# Fitting a minibinder to a GreA/GreB N-terminal domain protein

A leucine sits on a helix of our target, offering a greasy side chain among small and polar neighbors. The target is a transcription elongation factor GreA/GreB N-terminal domain-containing protein, and its partner is a 78-residue minibinder.

Target sequence: MRTREEMEAEIRGLQQLLAATDYKALKHADGALTDEEYEPTRVQRAEYRKQINDLQAAIETLETTEGQVVDNE

Starting binder: SAEAERERLLRQNEDLEERVEEYARSQPRESHLAETFLRQLRELRGEMRRTKSVRTLRSAVEDNEAQFALIKEIDAAQ

That leucine is target L17, and the binder's third helix lies against it. The binder's second helix runs from target R2 and E10 across to Y48, Q44 and P40. All structures and outcomes here come from computed predictions of the interface, with no affinity measured. Each mutant is built from, and compared with, the best design so far.

## I74V

Problem: Binder I74, on helix 3, rests against target G13 and Q16. Could I74V cost the binder some of its predicted grip?

Solution: Yes, the predicted grip loosens sharply. No reliable bound arrangement emerges. Glycine has no side chain, so valine may be too short to fill the space above it.

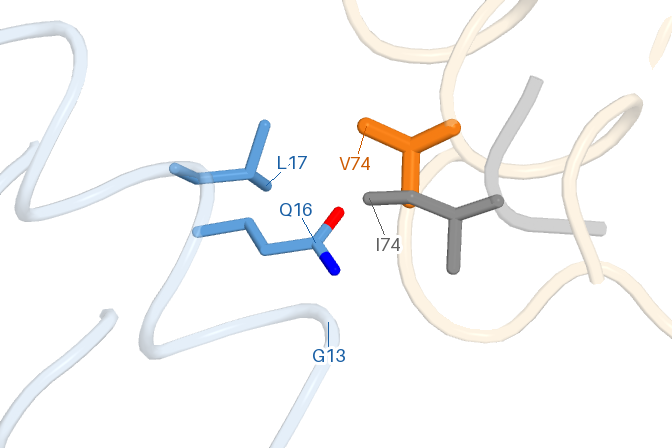
I74V near target G13, Q16 and L17, with the old side chain gray, the new one orange and target residues blue. Throughout, dashed lines are the polar contacts of just the one model drawn; the text counts only contacts that most of the models share.

## Q67F

Problem: Binder Q67, on helix 3, touches target L17 and Q44 and hydrogen-bonds to Y48 and the L17 backbone. Should we expect the target to be bound less tightly after Q67F?

Solution: Yes, far less tightly in the prediction. The binder's placement becomes uncertain, probably because phenylalanine adds bulk and cannot make those hydrogen bonds.

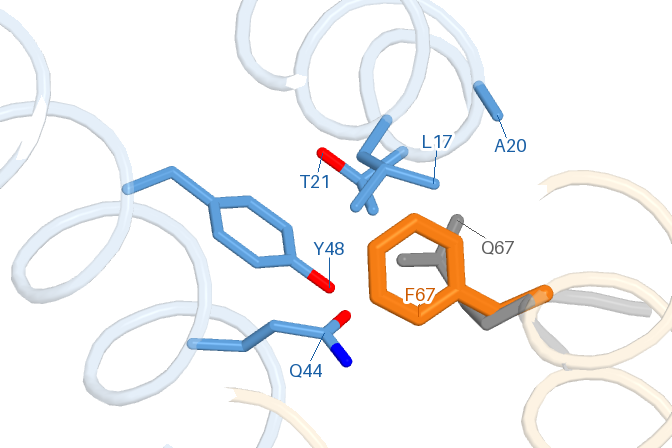
Q67F overlaid on the earlier pose, near target L17, Q44 and Y48.

## A24K

Problem: Binder A24, on helix 1, has no lasting contact with the target. Weaker or stronger: the modelled binder with A24K?

Solution: Stronger, by prediction, and we keep A24K. The lysine makes no lasting contact either, so the contacts do not explain the gain.

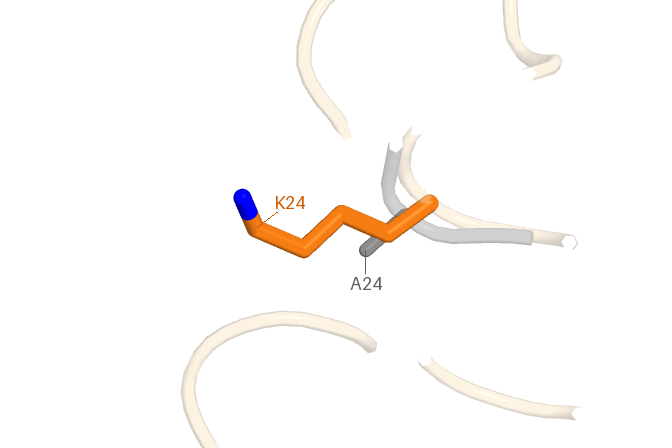
A24K, with no target residue close enough to draw.

## L33I

Problem: Binder L33, on helix 2, nestles against target G13, L14 and L17. What's the computed verdict on L33I?

Solution: Unfavorable: much weaker predicted binding. Isoleucine keeps target G13 and L17 but loses L14, and binder T36 leaves target Y48. Binder R39 gains a hydrogen bond to target Q51, and binder T56 and A60 meet target P40, without making up the loss. Branching nearer the backbone probably spoils the fit.

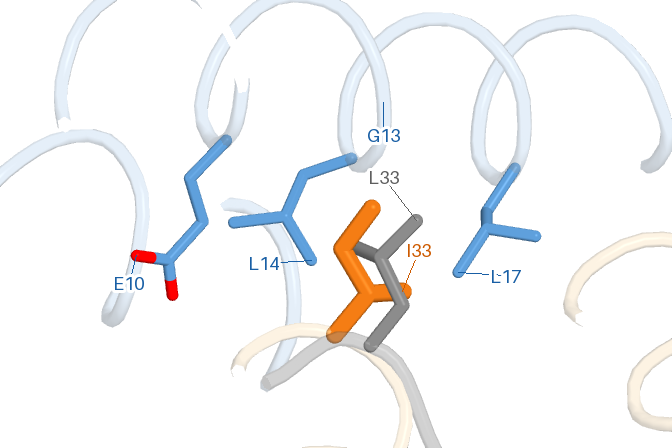
L33I beside target E10, G13, L14 and L17.

## H32N

Problem: Binder H32, on helix 2, leans on target R2 and E10. What's the predicted effect of H32N on binding?

Solution: Negative. Asparagine still touches target E10 but loses R2, suggesting that the broader histidine ring spans the pair better.

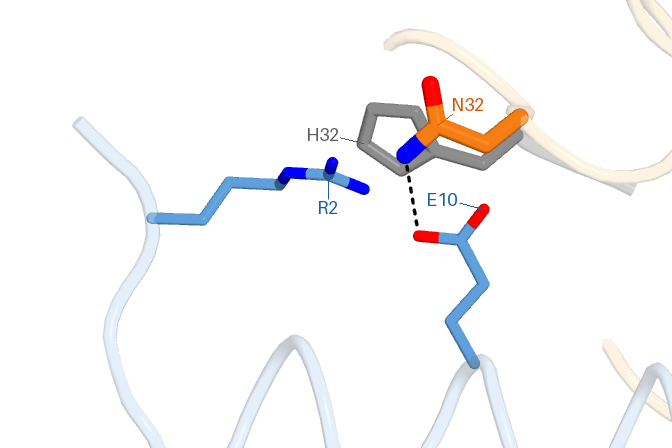
H32N beside target R2 and E10.

## H32Y, L33D and L70M

Problem: Binder H32 touches target R2 and E10, binder L33 covers target G13, L14 and L17, and binder L70 also meets L17. Could H32Y, L33D and L70M together cost some grip?

Solution: Yes, the computed grip loosens greatly. No dependable complex appears. Placing aspartate's charge against leucines is a plausible cause, but the substitutions are not tested separately.

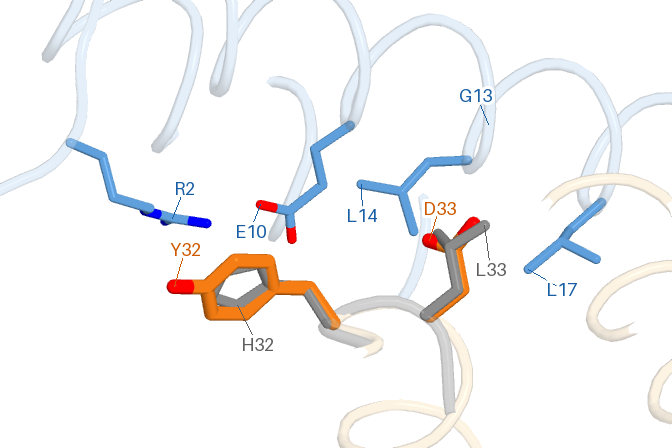
L33D and H32Y overlaid on the earlier pose, near target R2, E10, L14 and L17.

## L70I

Problem: Binder L70, on helix 3, lies against target L17. Will the target be bound less tightly after L70I?

Solution: Yes, much less tightly, as modelled. Isoleucine still touches target L17, but binder L33 no longer does. The changed branching may disturb how the binder's helices close around that leucine.

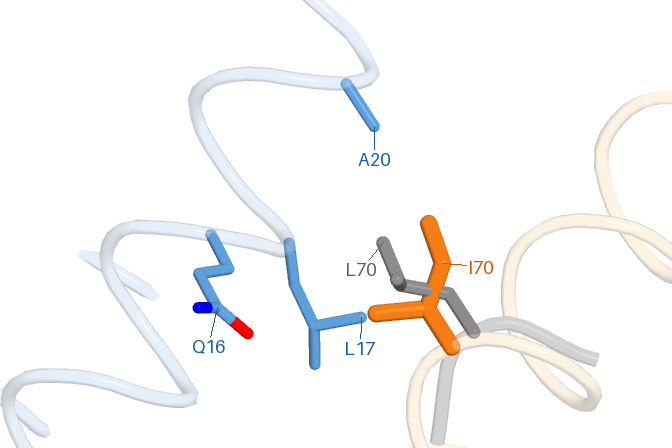
L70I beside target Q16, L17 and A20.

## Q40D

Problem: Binder Q40, on helix 2, touches target Q44, E47 and Y48, hydrogen-bonding to Y48 and to the side chain and backbone of Q44. Weaker or stronger: the binder with Q40D?

Solution: Far weaker, by prediction. The binder finds no convincing position. Aspartate is shorter, and its negative charge probably sits poorly near target E47.

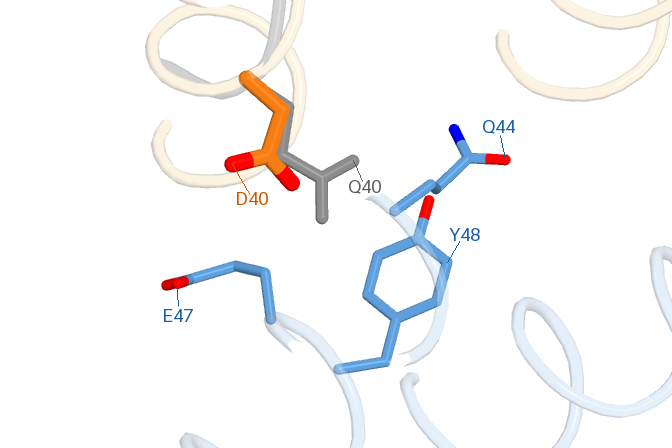
Q40D overlaid on the earlier pose, near target Q44, E47 and Y48.

## Q40W

Problem: Take the same binder Q40, hydrogen-bonded to target Q44 and Y48. What's the binding verdict on Q40W?

Solution: Favorable: stronger predicted binding, so Q40W joins A24K. Tryptophan lies on target P40 and Q44, the glutamine's hydrogen bonds vanish, and binder L44 leaves target V43. Taken with the aspartate result, this suggests that a broad, uncharged surface matters more here than those bonds.

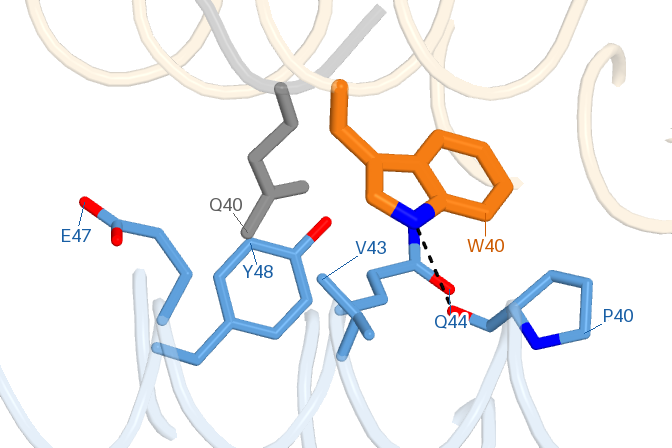
Q40W beside target P40, V43, Q44, E47 and Y48.

## Q67F alongside W40

Problem: Binder Q67 now touches target L17 and hydrogen-bonds to its backbone, as well as to target Q44 and Y48. In this setting, what's the effect of Q67F on binding?

Solution: Strongly negative in the prediction. Again no trustworthy arrangement emerges. An aromatic ring suits binder position 40, but position 67 seems to need its polar amide.

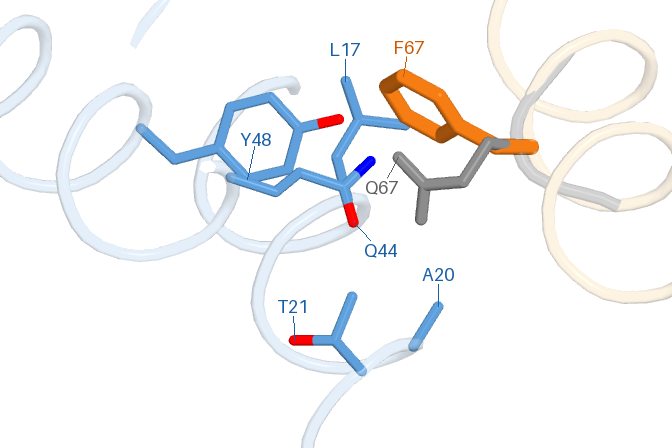
Q67F overlaid on the earlier pose, among target L17, A20, T21, Q44 and Y48.

## S59D, D63Y and I74T

Problem: On helix 3, binder S59 grazes target Y23 and K24, while binder D63 hydrogen-bonds to that tyrosine and forms a salt bridge with that lysine. Binder I74 covers target G13, Q16 and L17. Could S59D, D63Y and I74T loosen the grip?

Solution: Yes, the predicted grip loosens severely. The binding position is left unresolved. Losing the charge at 63 or the hydrophobic bulk at 74 could be responsible, though we cannot divide the blame.

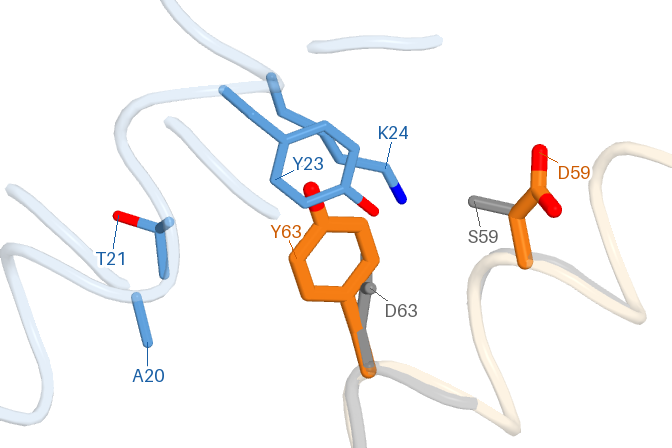
D63Y and S59D overlaid on the earlier pose, near target Y23 and K24.

## D63T

Problem: Binder D63 sits against target Y23 and K24, making its hydrogen bond and salt bridge. Will the target be bound less tightly after D63T?

Solution: Yes, far less tightly, as computed. Threonine hydrogen-bonds to target K24 but loses Y23 and the salt bridge. Elsewhere, binder L33 leaves target L17, binder R55 pairs with target E37, and binder A60 meets target P40. A neutral hydroxyl appears to be a poor replacement for the carboxylate.

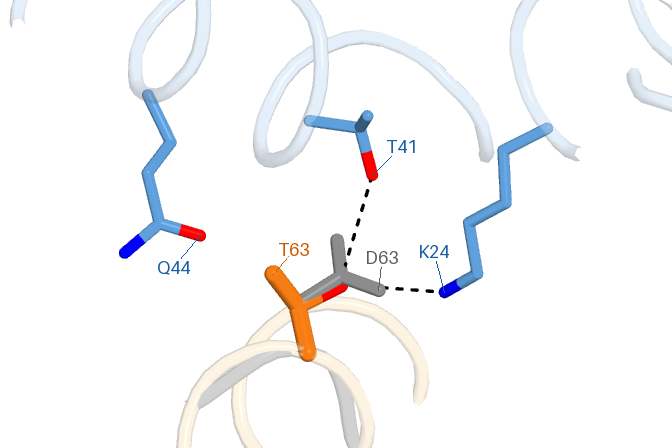
D63T with the old binder overlaid on the new pose, near target K24, T41 and Q44.

## L70V

Problem: Return to binder L70, resting on target L17. Weaker or stronger: the binder with L70V?

Solution: Much weaker in the model. No well-defined complex results. Valine branches close to the backbone, as isoleucine does, and is shorter too, so both results point to a need for leucine's shape.

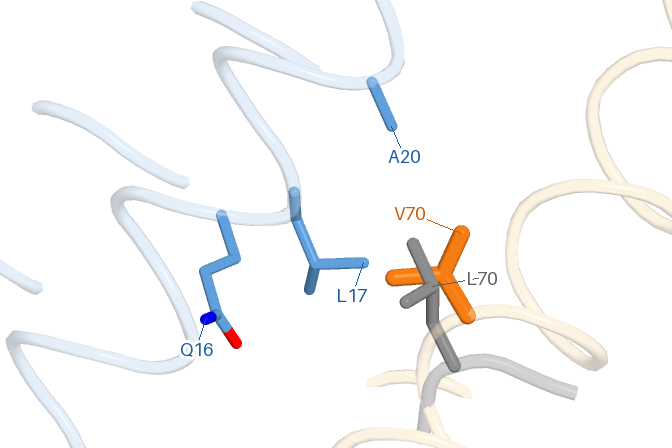
L70V beside target Q16, L17 and A20.

## E43R, T51I and A60I

Problem: Binder E43 on helix 2 and T51 in a loop have no persistent target contacts, while binder A60 on helix 3 just brushes target K24. What's the binding verdict on E43R, T51I and A60I together?

Solution: Favorable: stronger computed binding, and all three are carried forward. Binder R43 forms a salt bridge with target E47, and binder I60 settles on target P40, which binder I51 skims. Binder R55 also pairs with target E37, while binder L33 and L44 lose target L17 and P40, respectively. Better charge matching and added hydrophobic cover may both help, but no single substitution can take the credit.

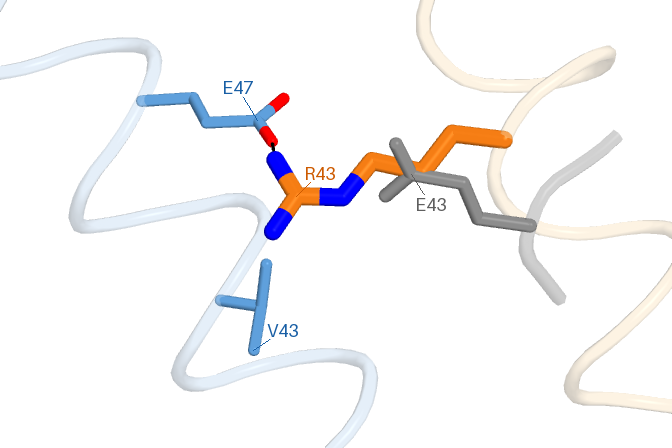
E43R beside target V43 and E47.

## T56K

Problem: Binder T56, on helix 3, makes only glancing contact with target E37. What's the effect of T56K on binding?

Solution: Negative, with a large predicted loss. The binder adopts a different pose, in which the lysine forms a salt bridge with target D22 rather than E37. Perhaps the long side chain does not fit the earlier arrangement, despite the opposite charge nearby.

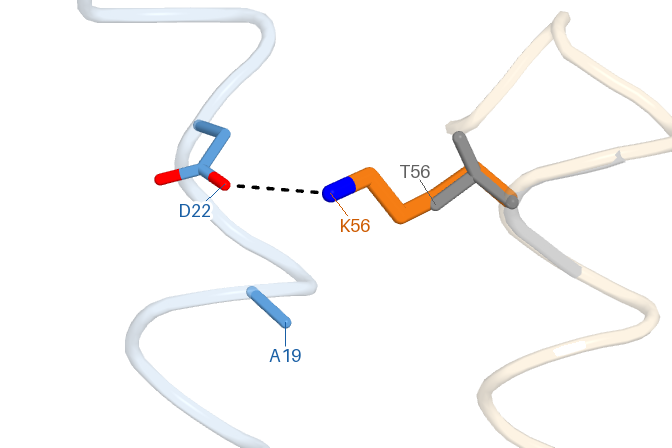
T56K with the old binder overlaid on the new pose, near target A19 and D22.

## I51V, L70H and I71L

Problem: Binder I51 skims target P40, and binder L70 and I71 press on target L17 from helix 3. Could I51V, L70H and I71L cost the binder some grip?

Solution: Yes, the modelled grip loosens greatly. The binder cannot be placed with confidence. A polar histidine and a reshaped neighbor may disrupt the packing around target L17, although their separate effects are unknown.

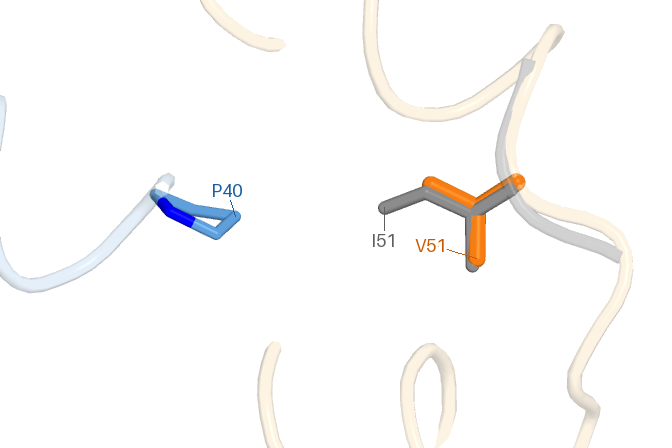
I51V overlaid on the earlier pose, near target P40.

## H32D, R43K and D63Y

Problem: Binder H32 touches target R2 and E10, binder R43 pairs with target E47, and binder D63 holds target Y23 and K24. Will the target be bound less tightly after H32D, R43K and D63Y?

Solution: Yes, far less tightly, by prediction. No reliable pose is found. Lysine preserves the charge at 43, so suspicion falls more on the loss of the carboxylate at 63 or the new acid near target E10, without proof of either.

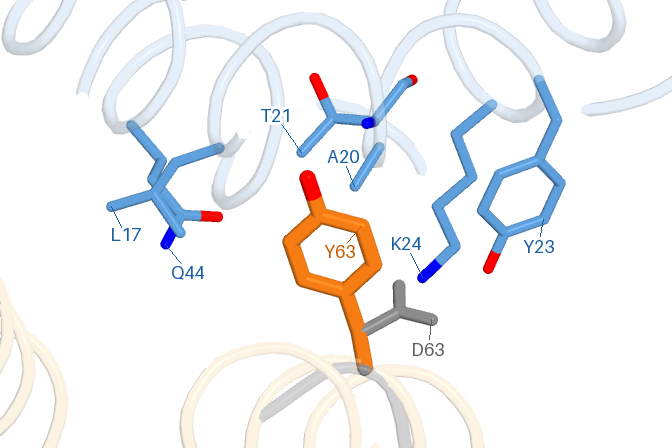
D63Y overlaid on the earlier pose, near target A20, T21, Y23 and K24.

## W40Q, R43E and I60A

Problem: Binder W40 covers target P40, V43 and Q44, binder R43 pairs with target E47, and binder I60 rests on target P40. Weaker or stronger: the binder with W40Q, R43E and I60A?

Solution: Weaker, as computed. Glutamine regains hydrogen bonds to target Q44, but glutamate finds no stable partner and alanine only brushes target K24. Binder R39 takes over the pairing with target E47, binder L44 meets target V43, and the binder's own E47 comes close to the like-charged target E39. Reduced cover of target P40 and poorer charge matching probably outweigh the gains.

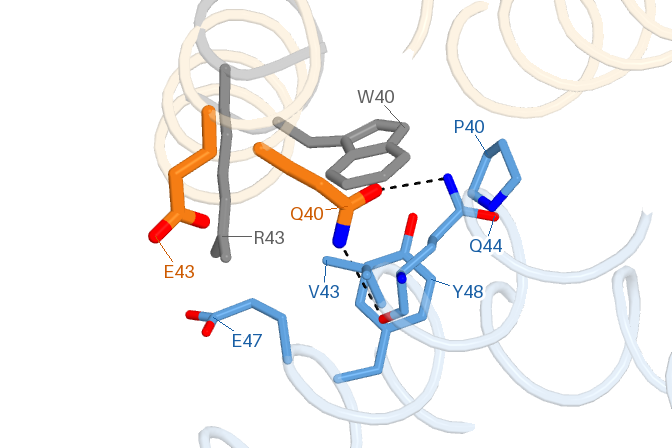
W40Q and R43E beside target P40, V43, Q44 and E47.

## L33M, D63K and I71V

Problem: Binder L33 touches target G13 and L14, binder D63 engages target Y23 and K24, and binder I71 meets target L17. What's the binding verdict on L33M, D63K and I71V?

Solution: Unfavorable: much weaker predicted binding. The bound arrangement becomes uncertain. A lysine at 63 would plausibly repel target K24, though the altered hydrophobic side chains may also contribute.

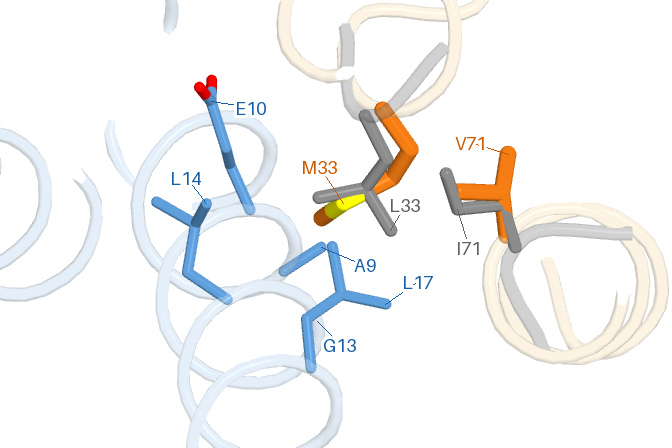
L33M and I71V overlaid on the earlier pose, near target G13, L14 and L17.

## What this target wants from a binder

The best design overall carries A24K, Q40W, E43R, T51I and A60I. It is predicted to bind far better than the starting design, with a confidently modelled interface.

Final binder: SAEAERERLLRQNEDLEERVEEYKRSQPRESHLAETFLRWLRRLRGEMRRIKSVRTLRSIVEDNEAQFALIKEIDAAQ

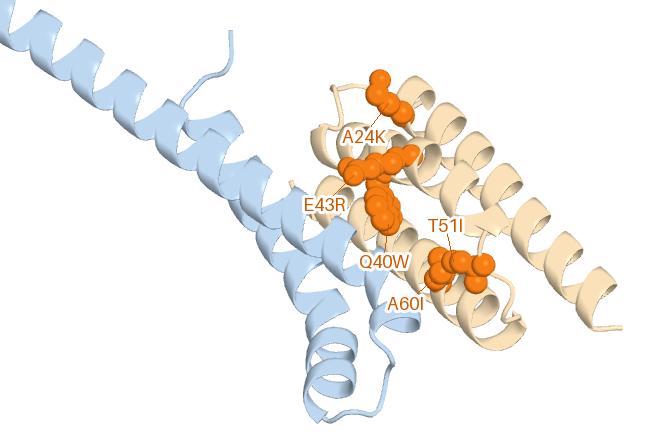
The whole final complex, with the target pale blue, the binder pale orange and side chains that differ from the start as orange spheres.

Around target G13, L14 and L17, the predictions favor precisely shaped hydrophobic side chains: leucine at binder positions 33 and 70, and isoleucine at 74. Binder I71 belongs to this patch too, though it is never changed alone. At the edge, binder H32 suits target R2 and E10 better than asparagine does.

They also favor specific polar partners: binder Q67 for target Y48 and the L17 backbone, and binder D63 for target Y23 and K24, with binder S59 also hydrogen-bonding to that lysine.

Over target P40, V43 and Q44, they favor a broad tryptophan at binder position 40. Hydrophobic binder I60 on target P40, and positive binder R43 and R55 facing target E47 and E37, accompany a further gain, although that evidence comes from grouped substitutions. Binder K24 is favored for reasons the contacts do not reveal.

The predictions argue against shortening or rebranching the side chains at binder positions 33, 70 and 74, and against phenylalanine at 67, aspartate at 40, lysine at 56 or the loss of the negative charge at 63.